The target is the peroxisomal membrane protein PEX14 from Rhabditida.

Target sequence: MSDSPRSDMVEAARKFMLTPKVRETPFEEQRDFLLGKGVTDAEITEARASIPPEMLTRQIGSEAANGGGPQMMMMEPPRQNG

Starting nanobody, numbered sequentially along the chain: QVQLVESGGGLVQAGGSLRLSCAASRRIDSISDAAWFRQAPGKEREFVAKIDGLTGRTTYGDSVKGRFTISRDNAEYLVYLQMDSLKPEDTAVYYCAATGVMRTLRSESDVDYWGQGTQVTVSS

Predicted structure:
Amino acid sequence: MSDSPRSDMVEAARKFMLTPKVRETPFEEQRDFLLGKGVTDAEITEARASIPPEMLTRQIGSEAANGGGPQMMMMEPPRQNG
Amino acid sequence: QVQLVESGGGLVQAGGSLRLSCAASRRIDSISDAAWFRQAPGKEREFVAKIDGLTGRTTYGDSVKGRFTISRDNAEYLVYLQMDSLKPEDTAVYYCAATGVMRTLRSESDVDYWGQGTQVTVSS
């Protein structure tokens, strides 16, 4: 319909999600930020679909349960064992 | 911490041009918003120009629209302000400003990093 994803916004969202500092944040926070900048849900979905899953899960991503293994940092400040 | 350093200020005759540069002490992600503000003697600091880190959209204060251009060099992490058709009323200290990652600059109170300022003086 009238909500076709804009390619420039999809690319902007993709670059945002791949930014190292951003990858350390939960996806919901990333999505809220992008929505606040005027990026649509459809554009966010398309951008995320274009990113290899391992690039999405390197940080504490809330949905990065690789085969159900324990997530590294679900609560924040997990200093692991030193 | 990020520290911003402005350069390119100076004395110029009315009608002239200057280009200000803003460099960060460490890499600022290209998704951070950047802006220029200025403060003339006896006046409050006023917004000059902003470039959105995500979209690249630019916004200008009414008094400079059409004469000033903000731009960004993402490869060098530099922000510029090209100032053309300068007027004596443009005389001020110009400050570079930026937000941190995942912050949006909507007003002066949203600024996370300020530069020390560079003086621009436009003589008549």
């Amino acid at each position: 319909m009238s909500d076709s994803p804009r390619s420039d916004m999809v690319e902007a969202a993709r670059k945002f999600m791949l930014t190292p500092k951003v990858r350390e944040t939960p996806f919901e926070e990333q999505r809220d930020f992008l929505l606040g900048k005027g990026v649509t849900d459809a554009e966010i979905t398309e951008a995320r679909a274009s990113i290899p899953p391992e690039m999405l899960t390197r940080q504490i991503g809330s949905e990065a349960a690789n085969g159900g293994g324990p997530q590294m940092m679900m609560m924040e400040p997990p200093r692991q064992n030193g | 911490q990020v520290q911003l350093v402005e350069s390119g200020g100076g004395l110029v005759q009315a009608g002239g041009s200057l280009r200000l540069s803003c460099a960060a002490s460490r890499r600022i992600d290209s998704i951070s918003d950047a802006a220029w503000f200025r403060q003339a003697p006896g006046k409050e600091r006023e917004f000059v120009a902003k470039i959105d880190g995500l979209t690249g959209r630019t916004t200008y204060g009414d008094s400079v629209k059409g004469r000033f251009t903000i731009s960004r060099d993402n490869a060098e992490y530099l922000v510029y302000l090209q100032m053309d058709s300068l007027k004596p009323e443009d005389t001020a200290v110009y400050y570079c400003a930026a937000t941190g990652v995942m912050r949006t600059l909507r007003s002066e109170s949203d600024v996370d990093y300020w530069g020390q300022g560079t003086q621009v003086t436009v003589s008549s």

All structures and outcomes here are computed predictions, not measurements.

## Tryptophan at 103

Relative to the starting nanobody, R103W is predicted to bind worse. Arg103, in the binder's CDR3, only grazes the target's Phe33, and tryptophan does no more. The large ring finds no new packing, though the contacts do not explain the loss. The starting design remains the current lead.

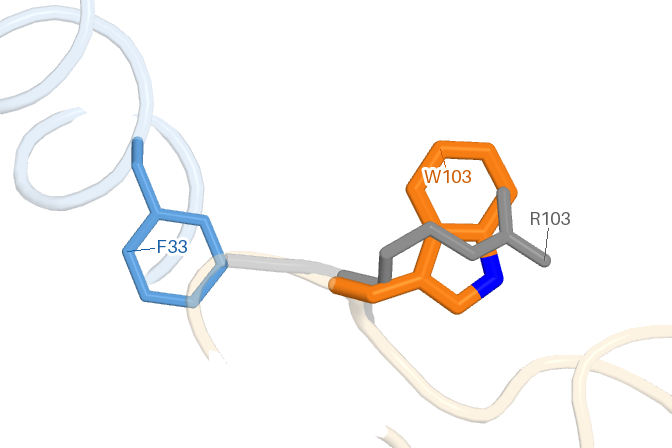
R103W beside target Phe33, with the old side chain in gray, the new one in orange and target residues in blue. In every panel, a dashed line is a polar contact in that particular model; the text counts only contacts that most of the models share.

## Positions 29 and 54

The mutant carrying D29E and L54F shows much poorer predicted binding, with no reliable placement on the target. In the current lead, Asp29 of CDR1 merely brushes the target's Thr19, while Leu54 of CDR2 nestles against its Ala12, Phe16, Leu34 and Lys37. Phenylalanine may be too bulky for that largely hydrophobic site, but the two edits cannot be separated. Neither is kept.

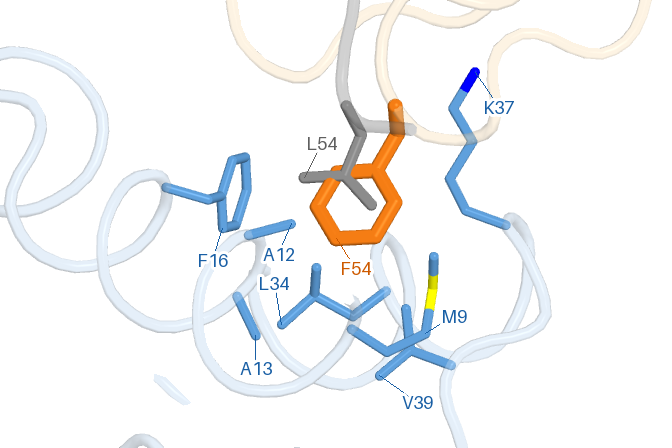
L54F among target Ala12, Phe16, Leu34 and Lys37.

## Positions 31 and 54

Combining I31K with L54R brings a large predicted loss of affinity, and again the binding position is uncertain. Ile31 of CDR1 lies at the edge of the target's Phe16, which Leu54 also contacts. Two positive charges are plausibly unwelcome beside this aromatic ring, and Arg54 would also approach the target's Lys37. Both edits are dropped.

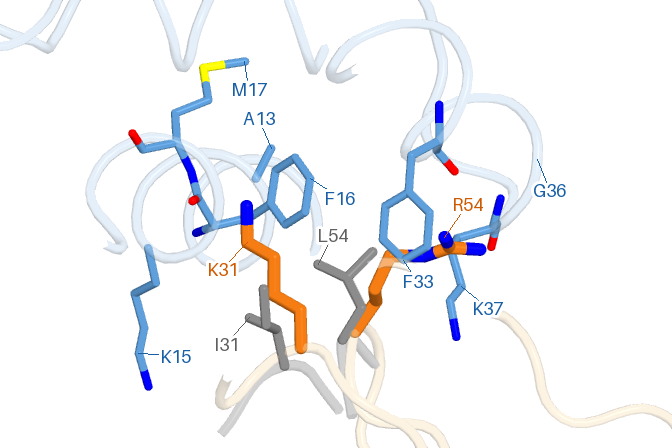
L54R and I31K, laid onto the earlier design's pose, near target Phe16, Phe33 and Lys37.

## Positions 31 and 101

Following I31S and V101F, the complex is predicted to be more stable. Val101 in CDR3 contacts only the target's Lys21, whereas phenylalanine also reaches Val22 and Thr25. The binder's Ser31 settles against target Phe16, which isoleucine only skims, and the neighboring CDR3 residue Met102 gives up its contact with Val22.

The ring's wider coverage and serine's closer fit could each contribute. This mutant becomes the current lead, carrying both edits forward.

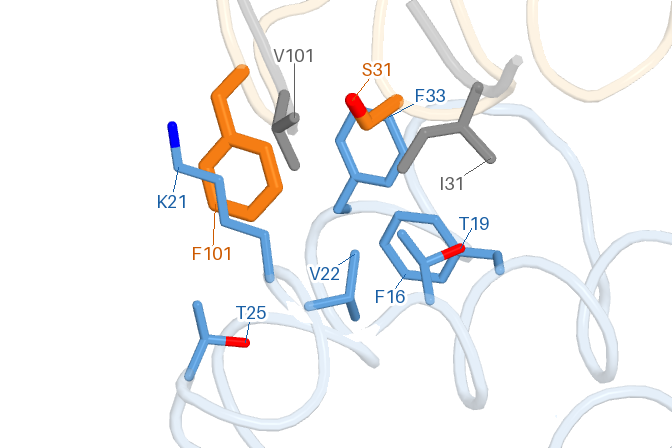
V101F and I31S with target Phe16, Lys21, Val22 and Thr25.

## Glycine at 52

For the D52G mutant, the modelled interface binds far worse. Asp52 in CDR2 rests against the target's Lys37 and forms a salt bridge with it, while glycine makes no lasting contact. Losing that charge pair is the likely cause, although glycine may also loosen the loop. Asp52 stays.

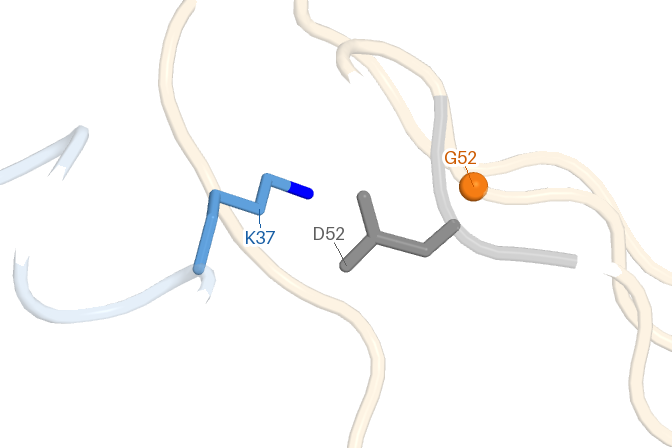
D52G next to target Lys37.

## Histidine at 55

Relative to the current lead, T55H is expected to bind about the same. Thr55 in CDR2 leans on the target's Met9. Histidine keeps that contact and adds a hydrogen bond to the backbone of target Lys37. A new hydrogen bond need not be a net gain, since both partners must give up bonds to water. The edit is not adopted.

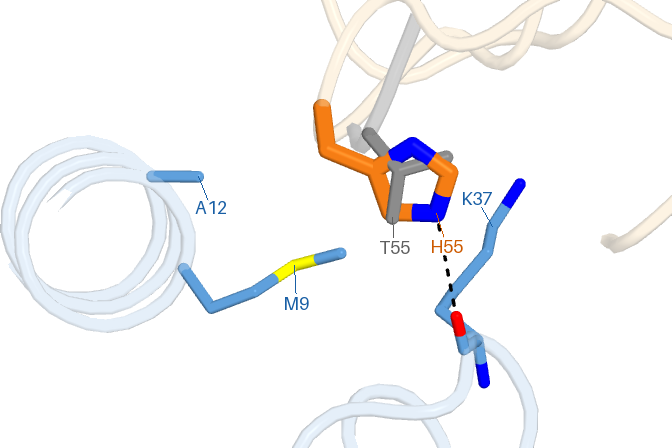
T55H with target Met9, Ala12 and Lys37.

## Lysine at 103

The R103K mutant shows better predicted binding. Lysine retains the positive charge on a slimmer end group and, like arginine, makes only glancing contact with the target's Phe33. The contacts therefore offer no explanation for the gain. R103K joins I31S and V101F in the current lead.

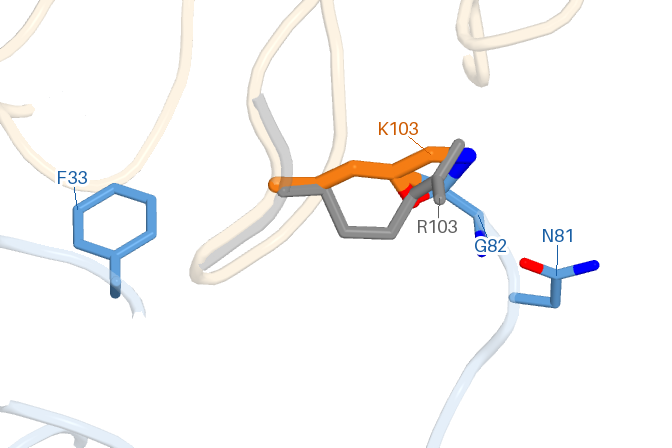
R103K with target Phe33, Asn81 and Gly82.

## Proline at 103

With K103P, the predicted outcome is a large loss of affinity. The light contact with target Phe33 disappears, and the binder's Met102 no longer packs against target Glu29. Proline restricts the backbone and lacks an amide hydrogen, so it may distort CDR3 and disturb a neighbor that does much more of the binding. Lys103 is retained.

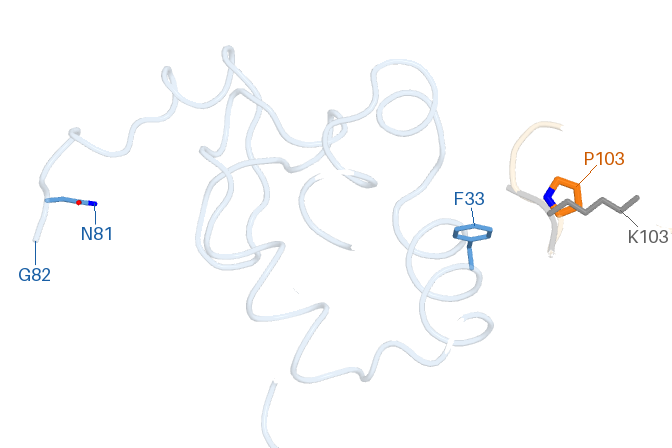
K103P with target Phe33, Asn81 and Gly82.

## Lysine at 106

Following R106K, the modelled complex is about equally stable. Arg106 in CDR3 just reaches the target's Gly36, and lysine has no consistent contact. Elsewhere, the binder's Arg57 is no longer close to the like-charged target Arg6. These changes appear either minor or mutually offsetting, and the current lead stands.

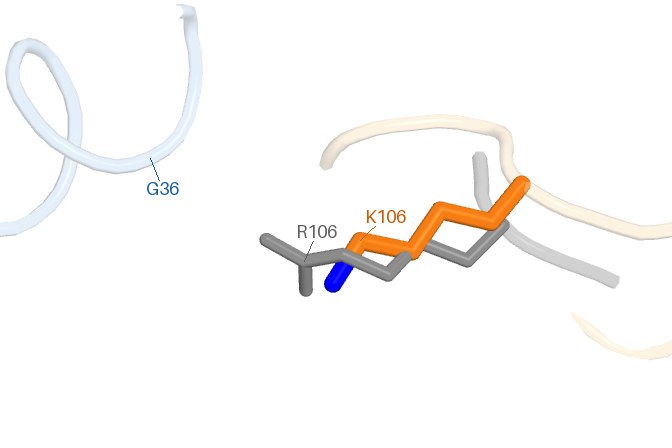
R106K near target Gly36.

## Positions 102 and 103

For the mutant with M102V and K103Y, the interface is predicted to bind far worse. Met102 spans the target's Phe16, Thr25, Glu29 and Phe33, but valine reaches only Phe33. Tyr103 grazes that same ring, as lysine does. The binder shifts on the target, and its Phe101 loses contact with Thr25.

A short, branched side chain probably cannot fill methionine's place, though tyrosine may share the blame. Both edits are discarded.

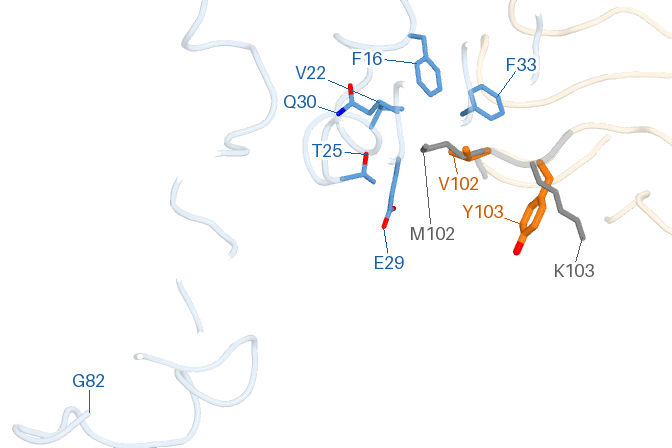
M102V and K103Y with target Phe16, Thr25, Glu29 and Phe33.

## Phenylalanine at 102

Relative to the current lead, M102F is predicted to bind worse. The ring keeps the target's Phe16 and Glu29 and picks up Val22 and Gln30, but it loses Thr25 and Phe33. Being large and hydrophobic is apparently not enough: flexible methionine may follow this surface better than a rigid ring can. Met102 remains.

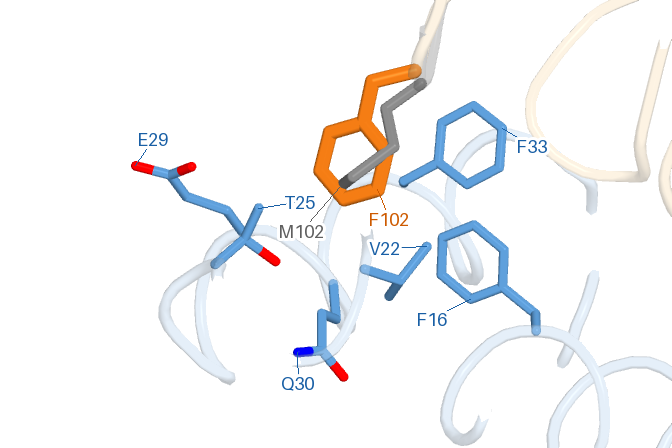
M102F among target Phe16, Val22, Thr25, Glu29, Gln30 and Phe33.

## Histidine at 102, arginine at 103

The mutant pairing M102H with K103R shows much poorer predicted binding, and the model cannot place it with confidence. Histidine puts a polar ring where methionine lies against the target's Phe16 and Phe33, which is probably a poor match. Restoring Arg103 also undoes an earlier gain, so histidine cannot be held solely responsible. The current lead is unchanged.

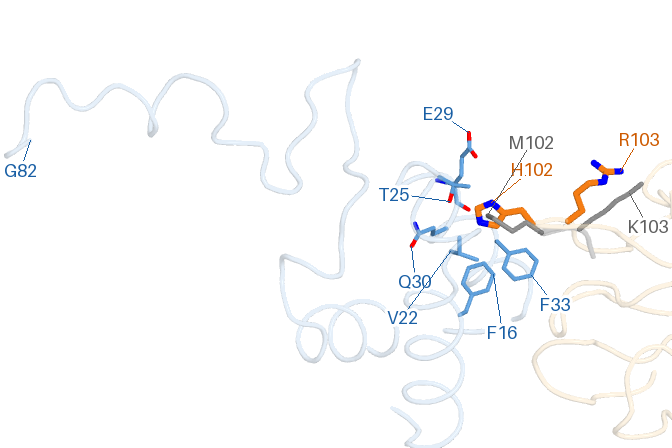
M102H and K103R with target Phe16, Thr25, Glu29 and Phe33.

## Positions 29 and 101

Together, D29S and F101Y give a predicted loss of affinity. Ser29 lacks aspartate's faint contact with the target's Thr19. Tyr101 still packs against target Lys21 and Val22 and forms hydrogen bonds to their backbone, while a hydrogen bond replaces the packing on Thr25.

The new bonds may not repay the cost of stripping water from the hydroxyl, or the loss may come from position 29. Neither edit goes forward.

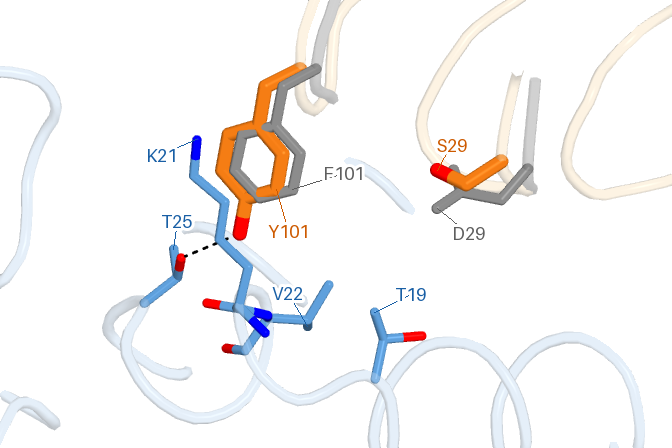
F101Y and D29S with target Thr19, Lys21, Val22 and Thr25.

## Glutamate at 112

Following D112E, the complex is predicted to be about as stable as before. Neither acid at this CDR3 position makes persistent contact with the target, so lengthening the side chain plausibly matters little. The binder's Arg57 again parts from target Arg6 without evident benefit. Asp112 is kept.

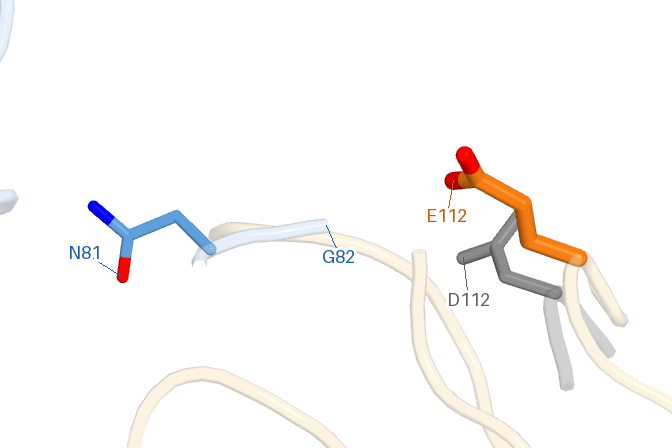
D112E with target Asn81 and Gly82.

## Positions 104 and 110

For the mutant with T104I and D110L, the modelled interface binds worse. Thr104 in CDR3 sits against the target's Lys37, and isoleucine extends that contact to Phe33 and Gly36. Position 110, in the same loop, has no stable target contact with either side chain.

The wider packing does not account for the decline. Losing threonine's hydroxyl or placing a hydrophobic residue at 110 could be responsible, and both edits are set aside.

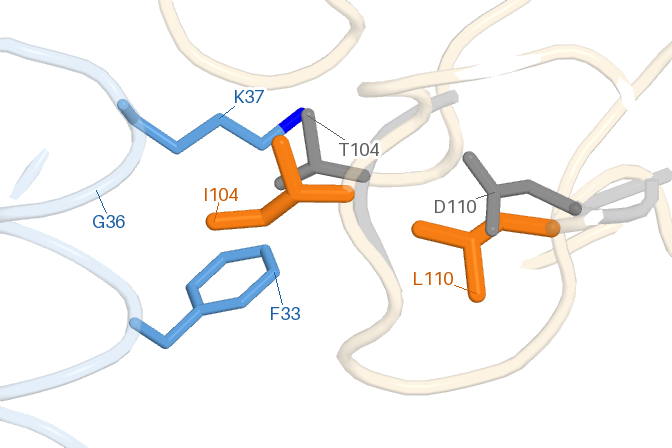
T104I and D110L with target Phe33, Gly36 and Lys37.

## Positions 53 and 104

Relative to the current lead, the G53K and T104L mutant is expected to bind worse. Leu104, like isoleucine, covers the target's Phe33, Gly36 and Lys37, and the binder's Met102 gains contacts with Val22 and Gln30. In CDR2, Gly53 lightly touches target Lys37, a contact that lysine does not maintain.

Lysine may strain the loop between Asp52 and Leu54, or position 104 may prefer a small polar residue. Once again, added contacts come without a predicted gain, and neither edit is kept.

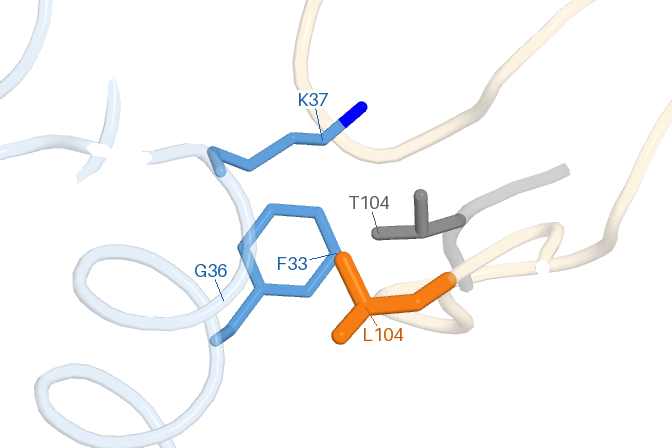
T104L against target Phe33, Gly36 and Lys37.

## Positions 33 and 54

The mutant carrying D33G and L54D shows far poorer predicted binding, with no dependable binding position. Glycine removes the acid in CDR1 that forms a salt bridge with the target's Lys37, while aspartate brings a charge to leucine's site beside target Ala12, Phe16 and Leu34. Either could be damaging, and the new acid evidently does not make up for the changes. Both edits are rejected.

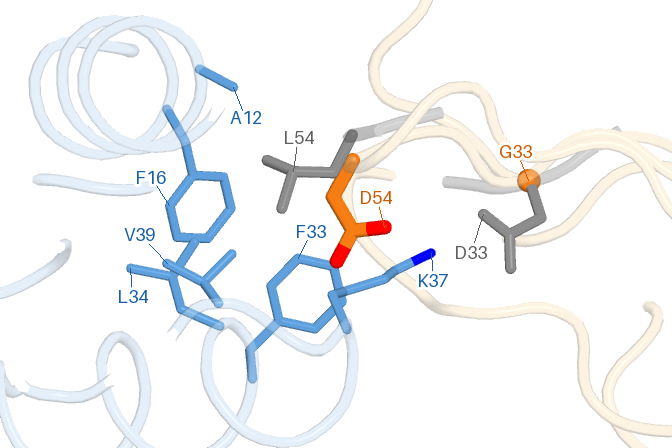
L54D and D33G, laid onto the earlier design's pose, with target Ala12, Phe16, Leu34 and Lys37.

## What the predictions favor

The best design carries I31S, V101F and R103K. It is predicted to bind far better than the starting nanobody, with moderate confidence in the modelled interface.

Final sequence: QVQLVESGGGLVQAGGSLRLSCAASRRIDSSSDAAWFRQAPGKEREFVAKIDGLTGRTTYGDSVKGRFTISRDNAEYLVYLQMDSLKPEDTAVYYCAATGFMKTLRSESDVDYWGQGTQVTVSS

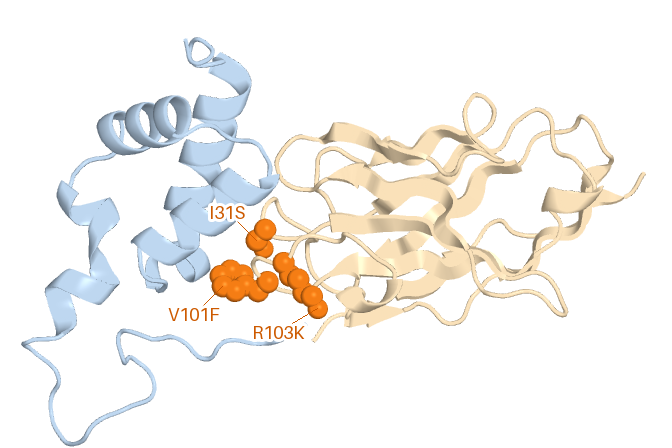
The whole final complex, with the target in pale blue, the binder in pale orange and the side chains that differ from the start as orange spheres.

The predictions favor a binder that pairs acids with the target's Lys37 and fits nonpolar side chains to the helical surface around Phe16 and Phe33. The binder's Asp33 and Asp52 supply the salt bridges, with Asp52 supported by an edit made alone. Leu54 suits the site formed by target Ala12, Phe16 and Leu34, and flexible Met102 spans Phe16 and Phe33. Phe101, covering target Lys21, Val22 and Thr25, is favored in combination with a small Ser31 against Phe16.

At the binder's margins, position 103 favors lysine over arginine, tryptophan or proline, while Thr104 is best left in place. Histidine at 55, lysine at 106 and glutamate at 112 are tolerated without gain.

The predictions argue against removing the acids that face Lys37, putting proline at 103, or exchanging Met102 for a short or ring-shaped side chain. Aromatic or charged residues at 54 also look risky, although each is tried only alongside another edit. On this target, extra contacts or hydrogen bonds are not in themselves a sign of better predicted binding.